# Reading the interface of a minibinder against a HicB-like antitoxin

The target is a bacterial HicB-like antitoxin domain-containing protein, possibly one domain of it: MTNYLYPAIFTLESNGSYFVKFPDIEGCYTQGDNLHDAYEMAQDVLCLRLYDLEESKEIIPSPSSPDSIKPEHGSFVTLISADTLEYRKFNDNKAIKKTLTIPQWLNIMAEREGINFSQVLQSALKDQLGIQ

The starting design is a 78-residue minibinder: SARAEKLVRIFKRTSERLAAAELKDDLAAFVELFIKKFGDELSEDDVDEMERILRRIGEASPELREVTERAIEKVRGR

In silico complex, binder last:
């Protein structure tokens, strides 16, 4: 799974900034100078933390229902989305080798046409996964 | 730069708030994630300031000294 939705607690500070905490995700805090900035910072930090959990193969905490979170006066709960697949497209470009077999007649024809097997495979995988 | 100044301000406020709540594991995780996300945008002066912030936290709270010392290593090693 690469699309996530987690509740975050936004607390308005006396200087007009917002402090942001994700109660379900350890260490996932940020703040912003205003609401719009805090939302963008929240999305960034959530995505980064989820990406790190995916890479380390750690258990990804289940999101709480927003209804189960009782924020203090001056705080509110909102949902923040994260897409770790988009993050990976720009940040995780290492290549790996896959050993495959195909019919000999197909291999001969593809080699004669100068087909790039890796590019064809990647395009086909992206199509099947619904990725652009 | 104005963005780097903003990042250091966020680092200071968040670290101090987590330290005041005695959330040492959260502080360690926050610092690690912060450096991973933003470390390339920080000058040596920014890193020096972040180290000073962490040292003050560790000096004020003995329970946090080990965590802040490890956090300083992460900040310096960006």
């Amino acid at each position: 799974m690469t699309n996530y939705l987690y509740p975050a607690i936004f607390t308005l500070e006396s200087n007009g900034s917002y402090f942001v905490k994700f109660p379900d995700i350890e260490g996932c805090y940020t703040q912003g100078d205003n609401l719009h900035d805090a939302y963008e910072m929240a999305q960034d930090v959530l995505c980064l933390r989820l990406y790190d959990l995916e890479e380390s193969k750690e258990i990804i905490p289940s999101p709480s229902s927003p209804d189960s979170i009782k924020p203090e006066h001056g705080s509110f709960v909102t949902l923040i989305s994260a897409d770790t697949l988009e993050y990976r497209k720009f940040n995780d470009n290492k290549a790996i080798k896959k050993t495959l077999t195909i019919p000999q007649w197909l291999n001969i024809m593809a080699e004669r046409e100068g087909i790039n097997f890796s590019q064809v495979l990647q395009s086909a995988l992206k199509d099947q996964l619904g990725i652009q | 730069s104005a963005r780097a100044e903003k990042l250091v301000r966020i680092f200071k406020r968040t670290s101090e708030r987590l330290a005041a709540a005695e959330l040492k594991d959260d502080l360690a995780a926050f610092v690690e994630l912060f450096i991973k996300k933003f470390g390339d945008e920080l000058s040596e002066d920014d890193v020096d300031e972040m180290e000073r912030i962490l040292r003050r936290i560790g000096e004020a709270s003995p329970e946090l000294r080990e965590v802040t010392e490890r956090a300083i290593e992460k900040v310096r090693g960006r």

On the target's strands, the site offers Phe19, Tyr29, Thr30 and Gln31, along with acidic Glu13. Loops contribute Glu26, Gly27 and Asp33, while helices supply Asp37, Met41, Asp44, Leu48, Arg49 and Asp52. The binder meets this surface with its first two helices.

All structures and binding effects described here are computed, not measured. Each candidate is made from, and compared with, the best design so far, called the incumbent. Mutations are always in the binder.

## 1. Leu18 and Asp25

What happens with proline in place of Leu18 and glycine in place of Asp25?

Prediction: The candidate binds more weakly. In the starting design, Leu18 in the first helix rests against target Tyr29, and Asp25 in the second lies near target Glu26. The candidate cannot be placed reliably on the target. Proline and glycine both tend to destabilize helices, so either could be responsible.

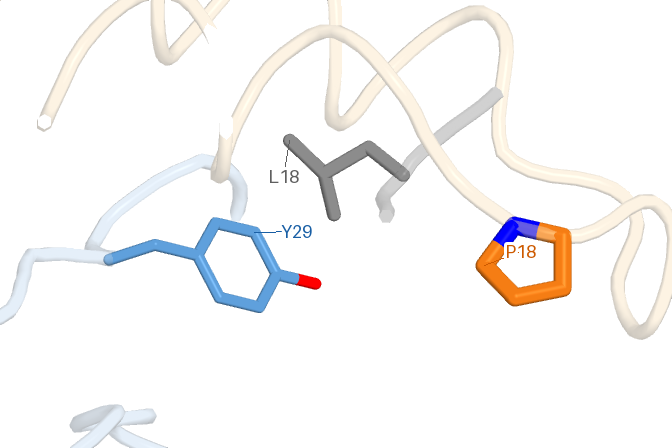
Proline (orange) in place of Leu18 (gray), overlaid on the incumbent's pose, with target Tyr29 (blue). These views use one predicted model apiece and draw its polar contacts as dashes; some don't hold up in repeat predictions, and the text doesn't count them.

## 2. Phe38

How does valine fare in place of Phe38?

Prediction: Binding is far weaker. Phe38, in the second helix, touches target Met41, and no dependable pose emerges with valine. This smaller, beta-branched side chain may fill the space poorly or unsettle the helix.

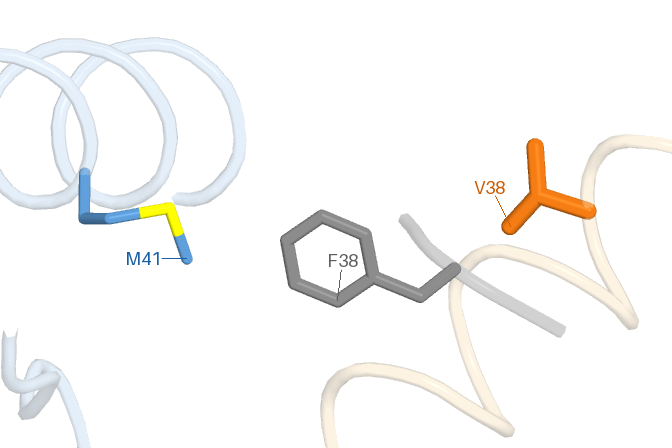
Valine in place of Phe38, overlaid on the incumbent's pose, with target Met41.

## 3. Arg17

What does threonine do in place of Arg17?

Prediction: This design binds more weakly. From the first helix, Arg17 forms a salt bridge with target Glu13 and lies against target Phe19. The new arrangement is uncertain, but threonine has no charge and probably lacks the reach for these contacts.

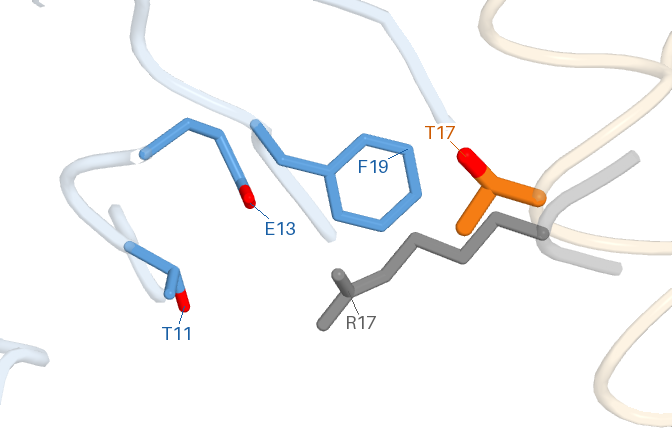
Threonine in place of Arg17, with target Thr11, Glu13 and Phe19.

## 4. Leu33

What follows from tryptophan in place of Leu33?

Prediction: Weaker binding is expected. Leu33, in the second helix, nestles against target Leu48 and Arg49. Tryptophan is also hydrophobic, but its rings may be too bulky here, although the modelled complex is too uncertain to confirm that.

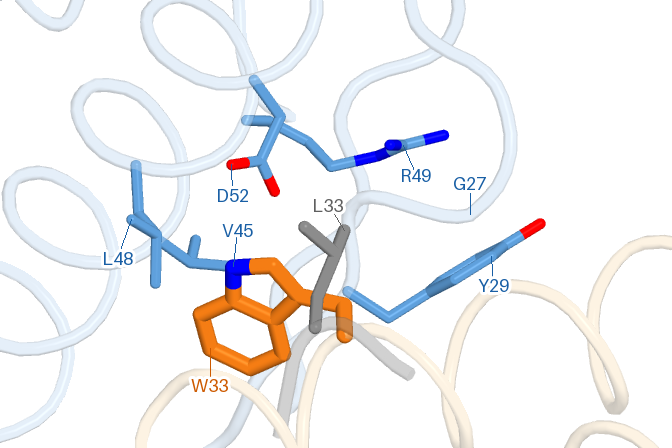
Tryptophan in place of Leu33, with target residues including Leu48, Arg49 and Asp52.

## 5. Arg17 and Leu33

How about histidine in place of Arg17, with glutamine in place of Leu33?

Prediction: The candidate binds far more weakly, and the starting design remains the incumbent. There is no trustworthy pose to inspect. Histidine, shorter and mostly neutral, probably gives up the salt bridge to target Glu13, while polar glutamine may suit target Leu48 less well than leucine does. Their shares cannot be separated.

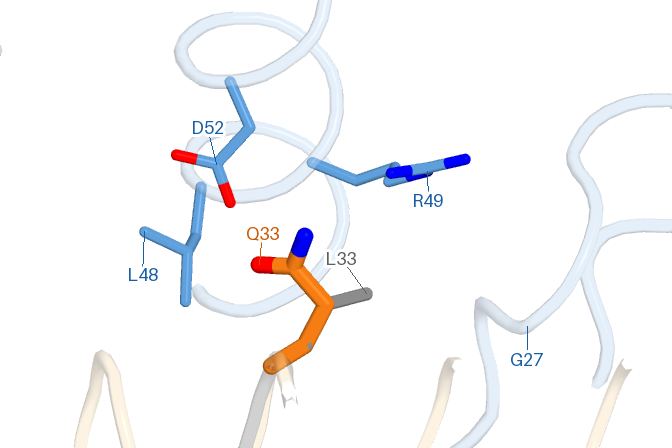
Glutamine in place of Leu33, overlaid on the incumbent's pose, with target Gly27, Leu48, Arg49 and Asp52.

## 6. Asp25

What is the effect of histidine in place of Asp25?

Prediction: Binding is about the same, so the mutation is not kept. Asp25 sits close to target Glu26, another negative charge, whereas histidine only grazes that residue. The apparent repulsion seems to cost little, or histidine has an offsetting cost of its own.

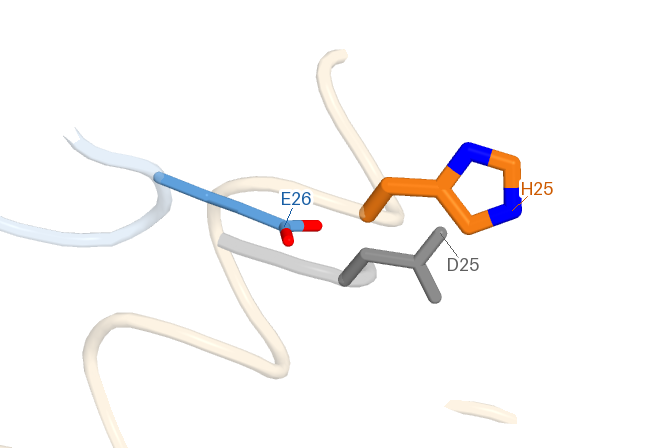
Histidine in place of Asp25, with target Glu26.

## 7. Ala29

How does isoleucine fare in place of Ala29?

Prediction: The candidate binds more tightly and becomes the incumbent. Ala29, in the second helix, touches only target Gly27, while isoleucine reaches target Glu26 too. Nearby, binder Asp26 gains contact with target Gly27 and binder Leu33 with target Asp52, although binder Phe38 loses its packing against target Met41. Because glycine has no side chain, this loop plausibly leaves room for a larger nonpolar group to cover it.

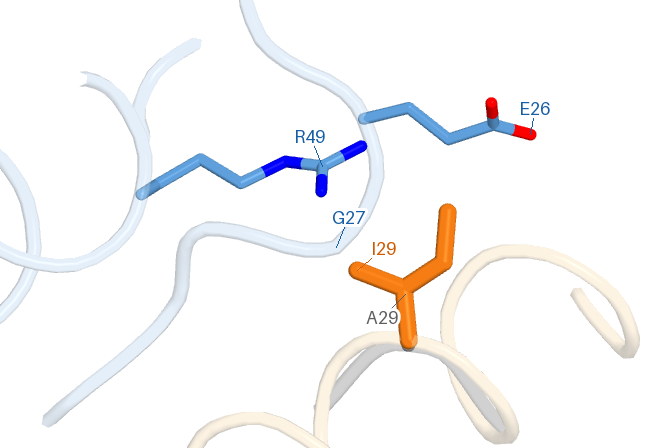
Isoleucine in place of Ala29, with target Glu26, Gly27 and Arg49.

## 8. Lys36 and Lys37

What happens with methionine in place of Lys36 and arginine in place of Lys37?

Prediction: Binding is far tighter, and both second-helix mutations are carried forward. Methionine gives up lysine's salt bridge to target Asp52 but lies against that residue and target Leu48. Arginine keeps the contacts with target Asp44 and Leu48 and adds a salt bridge to Asp44. Better nonpolar cover for the leucine, the new charge pair, or both could explain the gain.

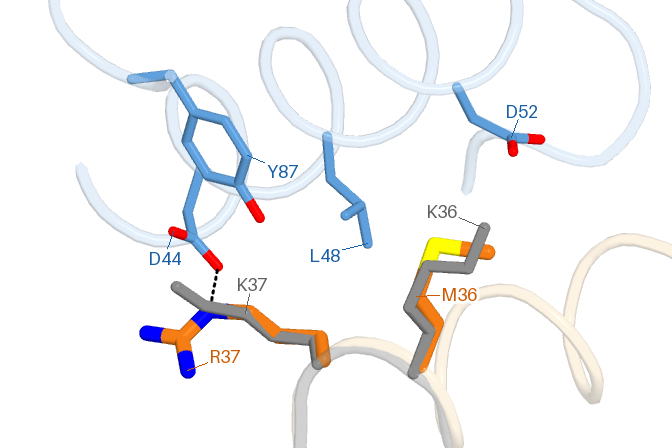
Methionine in place of Lys36 and arginine in place of Lys37, with target Asp44, Leu48, Asp52 and Tyr87.

## 9. Asp26

What does glutamate do in place of Asp26?

Prediction: This candidate binds more weakly. Binder Asp26, in the second helix, touches target Gly27 and Tyr29 and hydrogen-bonds to the tyrosine, despite the nearby negative charge of target Glu26. Glutamate keeps those contacts, presses against target Glu26 and adds a hydrogen bond to the Gly27 backbone. The contacts do not account for the loss.

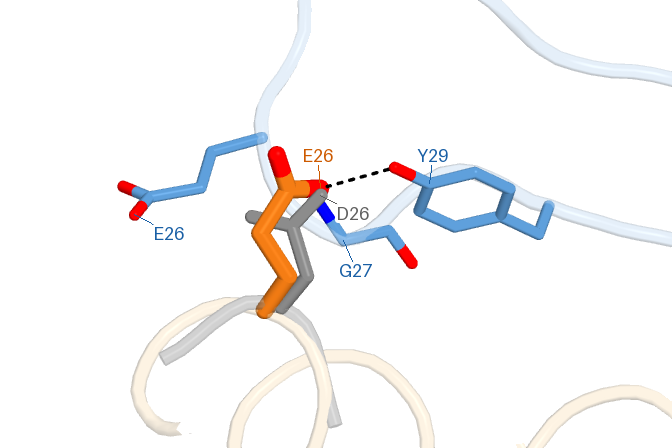
Glutamate in place of Asp26, with target Glu26, Gly27 and Tyr29.

## 10. Asp25 and Arg37

What comes of alanine in place of Asp25 and lysine in place of Arg37?

Prediction: Much weaker binding results. Alanine removes a like charge beside target Glu26 and scarcely meets it. Lysine still touches target Asp44 and Leu48, but without the salt bridge. Elsewhere, binder Thr14 trades a hydrogen bond to target Gln31 for contact with target Phe19. Since position 25 tolerates histidine, losing the arginine is the likelier cause, though neither mutation is tested alone.

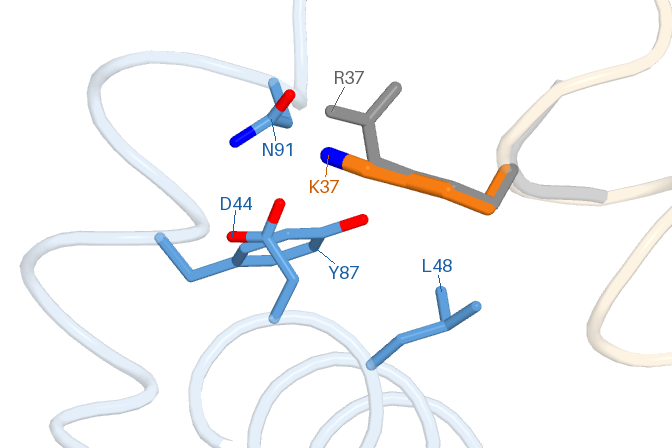
Lysine in place of Arg37, with target Asp44, Leu48, Tyr87 and Asn91.

## 11. Arg9 and Thr14

How about asparagine in place of Arg9, with isoleucine in place of Thr14?

Prediction: The design binds more tightly and takes over as incumbent, with both first-helix mutations. Asparagine has no lasting contact with the target, but binder Lys6 picks up the salt bridge that Arg9 made with target Asp33. Thr14 touches target Tyr29 and hydrogen-bonds to target Gln31, whereas isoleucine spreads over target Phe19, Tyr29 and Thr30. A hydrophobic side chain plausibly suits this aromatic patch, but the gain belongs to the pair.

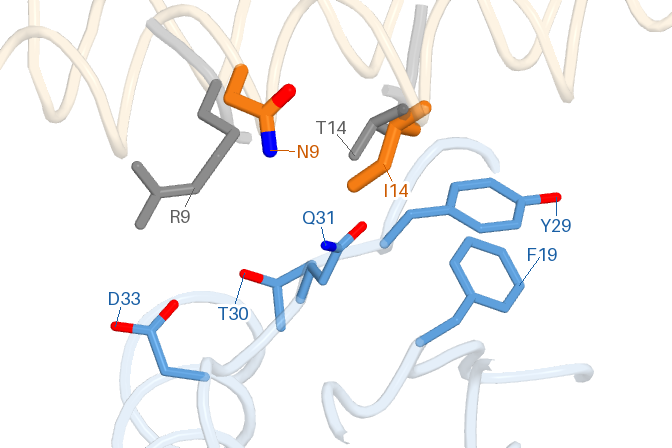
Isoleucine in place of Thr14 and asparagine in place of Arg9, with target Phe19, Tyr29, Thr30, Gln31 and Asp33.

## 12. Arg13

What is the effect of lysine in place of Arg13?

Prediction: Binding is essentially unchanged, and arginine stays. In the incumbent, this first-helix arginine forms a salt bridge with target Glu13 and a hydrogen bond with target Gln31. Lysine merely brushes target Asn15 and Gln31, which suggests that those particular bonds add little overall.

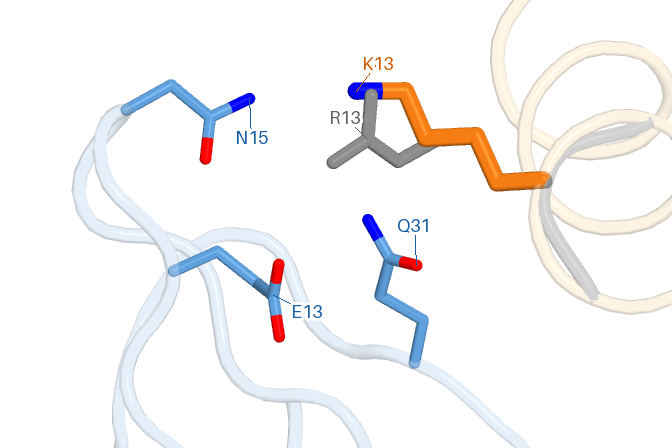
Lysine in place of Arg13, with target Glu13, Asn15 and Gln31.

## 13. Ile29

How does asparagine fare in place of Ile29?

Prediction: The candidate binds far more weakly. A hydrogen bond to target Glu26 replaces isoleucine's packing over Glu26 and Gly27, and binder Asp26 also loses its contact with Gly27. Binder Leu33 gains contacts with target Cys28 and Val45, and the binder's acids no longer crowd target Glu26, but these changes do not compensate. Together with the alanine comparison, this suggests that the loop favors substantial nonpolar cover.

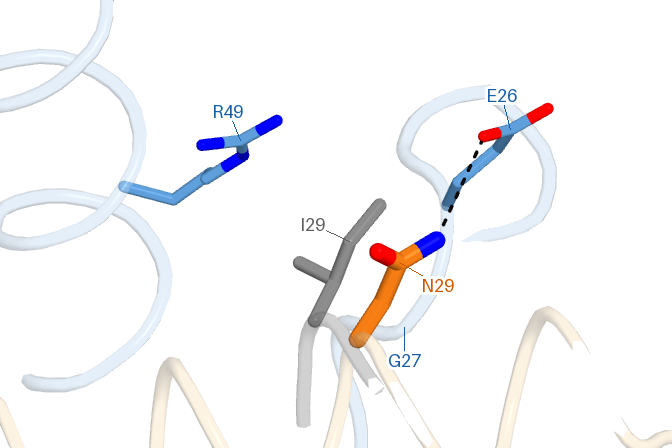
Asparagine in place of Ile29, with target Glu26, Gly27 and Arg49.

## 14. Ile10 and Leu33

What follows from asparagine in place of Ile10 and glutamine in place of Leu33?

Prediction: Binding is much weaker. Asparagine keeps the first-helix contact with target Gln31 and adds a hydrogen bond to its backbone. Glutamine stays against target Leu48 and Arg49 and hydrogen-bonds to target Asp52. Meanwhile, binder Lys6 loses its salt bridge to target Asp33. Polar groups must shed water to enter an interface, and at one or both positions the new bonds may not repay that cost.

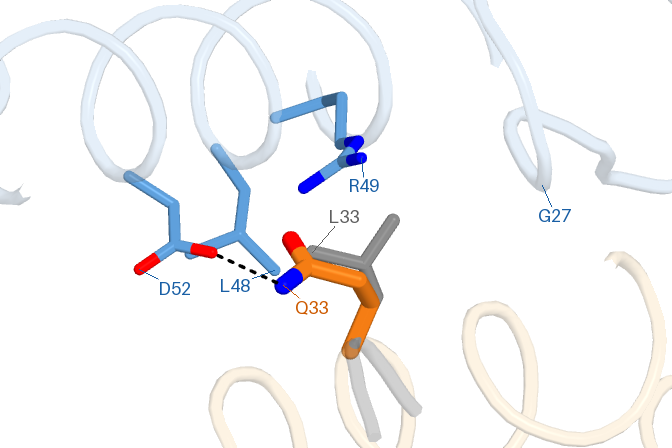
Glutamine in place of Leu33, with target Gly27, Leu48, Arg49 and Asp52.

## 15. Arg17 and Asp26

What happens with lysine in place of Arg17 and serine in place of Asp26?

Prediction: This design binds far more weakly. Lysine preserves the salt bridge to target Glu13 but loses arginine's contact with target Phe19. Serine only skims target Glu26, Gly27 and Tyr29, without aspartate's hydrogen bond to the tyrosine. Each mutation loosens contact with an aromatic residue, and either or both may matter.

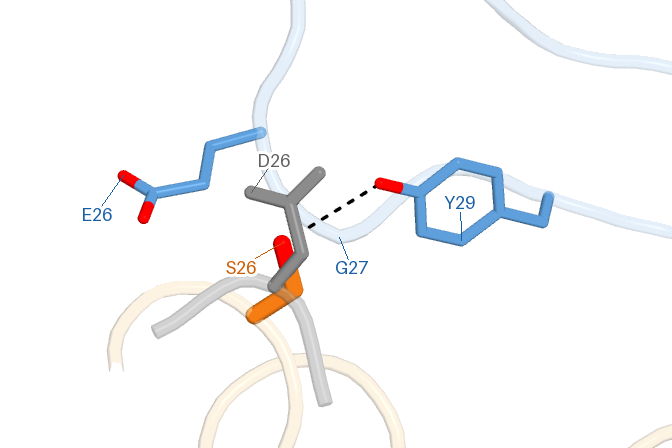
Serine in place of Asp26, with target Glu26, Gly27 and Tyr29.

## 16. Arg13 and Phe38

What comes of glutamate in place of Arg13 and leucine in place of Phe38?

Prediction: Weaker binding is expected. Glutamate loses arginine's bonds to target Glu13 and Gln31, hardly reaching the latter. Phe38 has only faint contact with target Met41 and Asp44 in this incumbent, and leucine has none that persists. Binder Arg37 also shifts, exchanging its packing against target Asp44 for contacts with target Thr30 and Val45. Because lysine is tolerated at position 13, charge reversal near target Glu13 is a plausible cause, but the leucine may contribute.

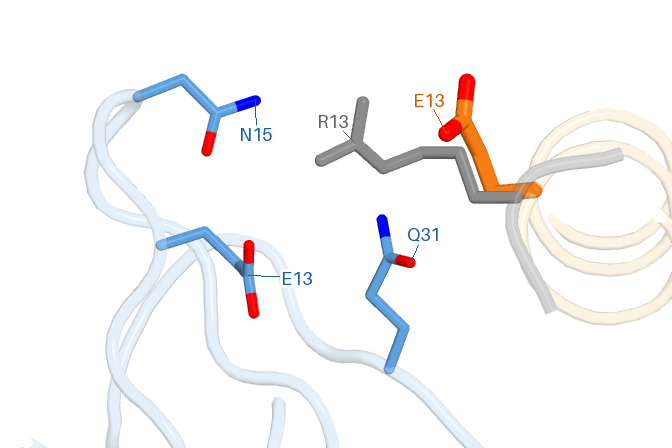
Glutamate in place of Arg13, with target Glu13, Asn15 and Gln31.

## 17. Lys6 and Ile29

How about histidine in place of both Lys6 and Ile29?

Prediction: The candidate binds far more weakly, and the incumbent stands. Lys6, in the first helix, forms salt bridges with target Asp33 and Asp37, while Ile29 covers target Glu26 and Gly27. Histidine probably fills neither role well, but with two mutations and no reliable pose, the cause remains open.

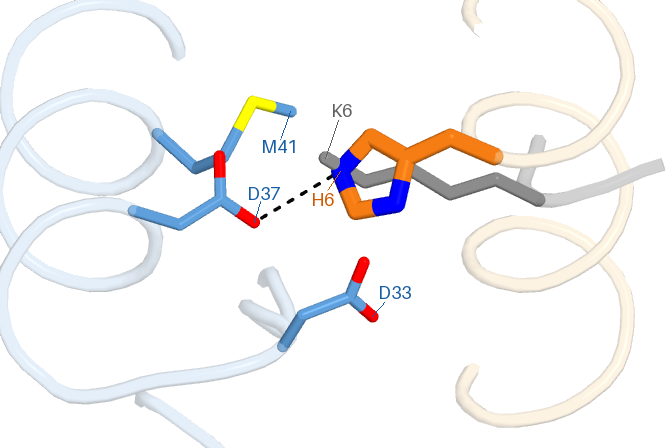
Histidine in place of Lys6, with target Asp33, Asp37 and Met41.

## What this target wants from a binder

The best design overall is candidate 11: SARAEKLVNIFKRISERLAAAELKDDLAIFVELFIMRFGDELSEDDVDEMERILRRIGEASPELREVTERAIEKVRGR

It is predicted to bind far more tightly than the starting design, with a confidently modelled interface. It differs from the start in carrying Asn9, Ile14, Ile29, Met36 and Arg37.

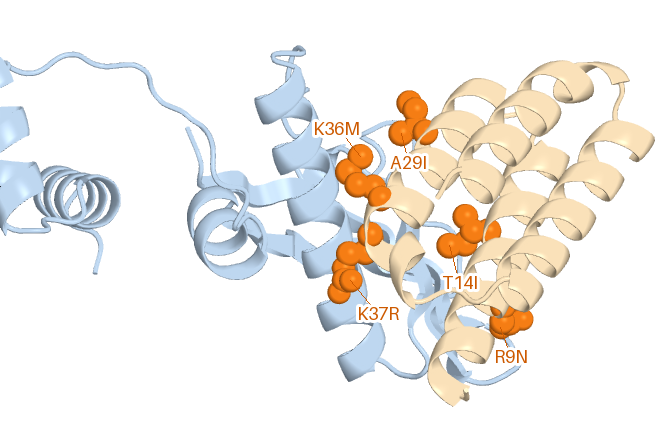
The whole final complex, with the target pale blue, the binder pale orange and side chains that differ from the start as orange spheres.

On the binder's first helix, the predictions favor nonpolar side chains over the target's strands: Ile10 against Gln31, Ile14 across Phe19, Tyr29 and Thr30, and Leu18 against Tyr29. Positive residues flank them, with Lys6 meeting target Asp33 and Asp37, and Arg17 meeting target Glu13 and Phe19. Position 13 accepts arginine or lysine.

On the second helix, they favor Asp26 bonded to target Tyr29, Ile29 over target Glu26 and Gly27, and Leu33 against target Leu48 and Arg49. Met36 and Arg37, which together bring the largest predicted gain, both touch target Leu48, and the arginine pairs with target Asp44. Phe38 is worth keeping, although its faint final contacts do not explain why.

The predictions argue against a polar residue at binder position 29, tryptophan at 33, threonine at 17, glutamate at 26 and valine at 38. With less certainty, since these mutations come in pairs, they also discourage helix breakers, polar residues at 10 and 33, and a negative charge at 13. Across this series, an added hydrogen bond is predicted to be a poor exchange for a well-fitted nonpolar side chain.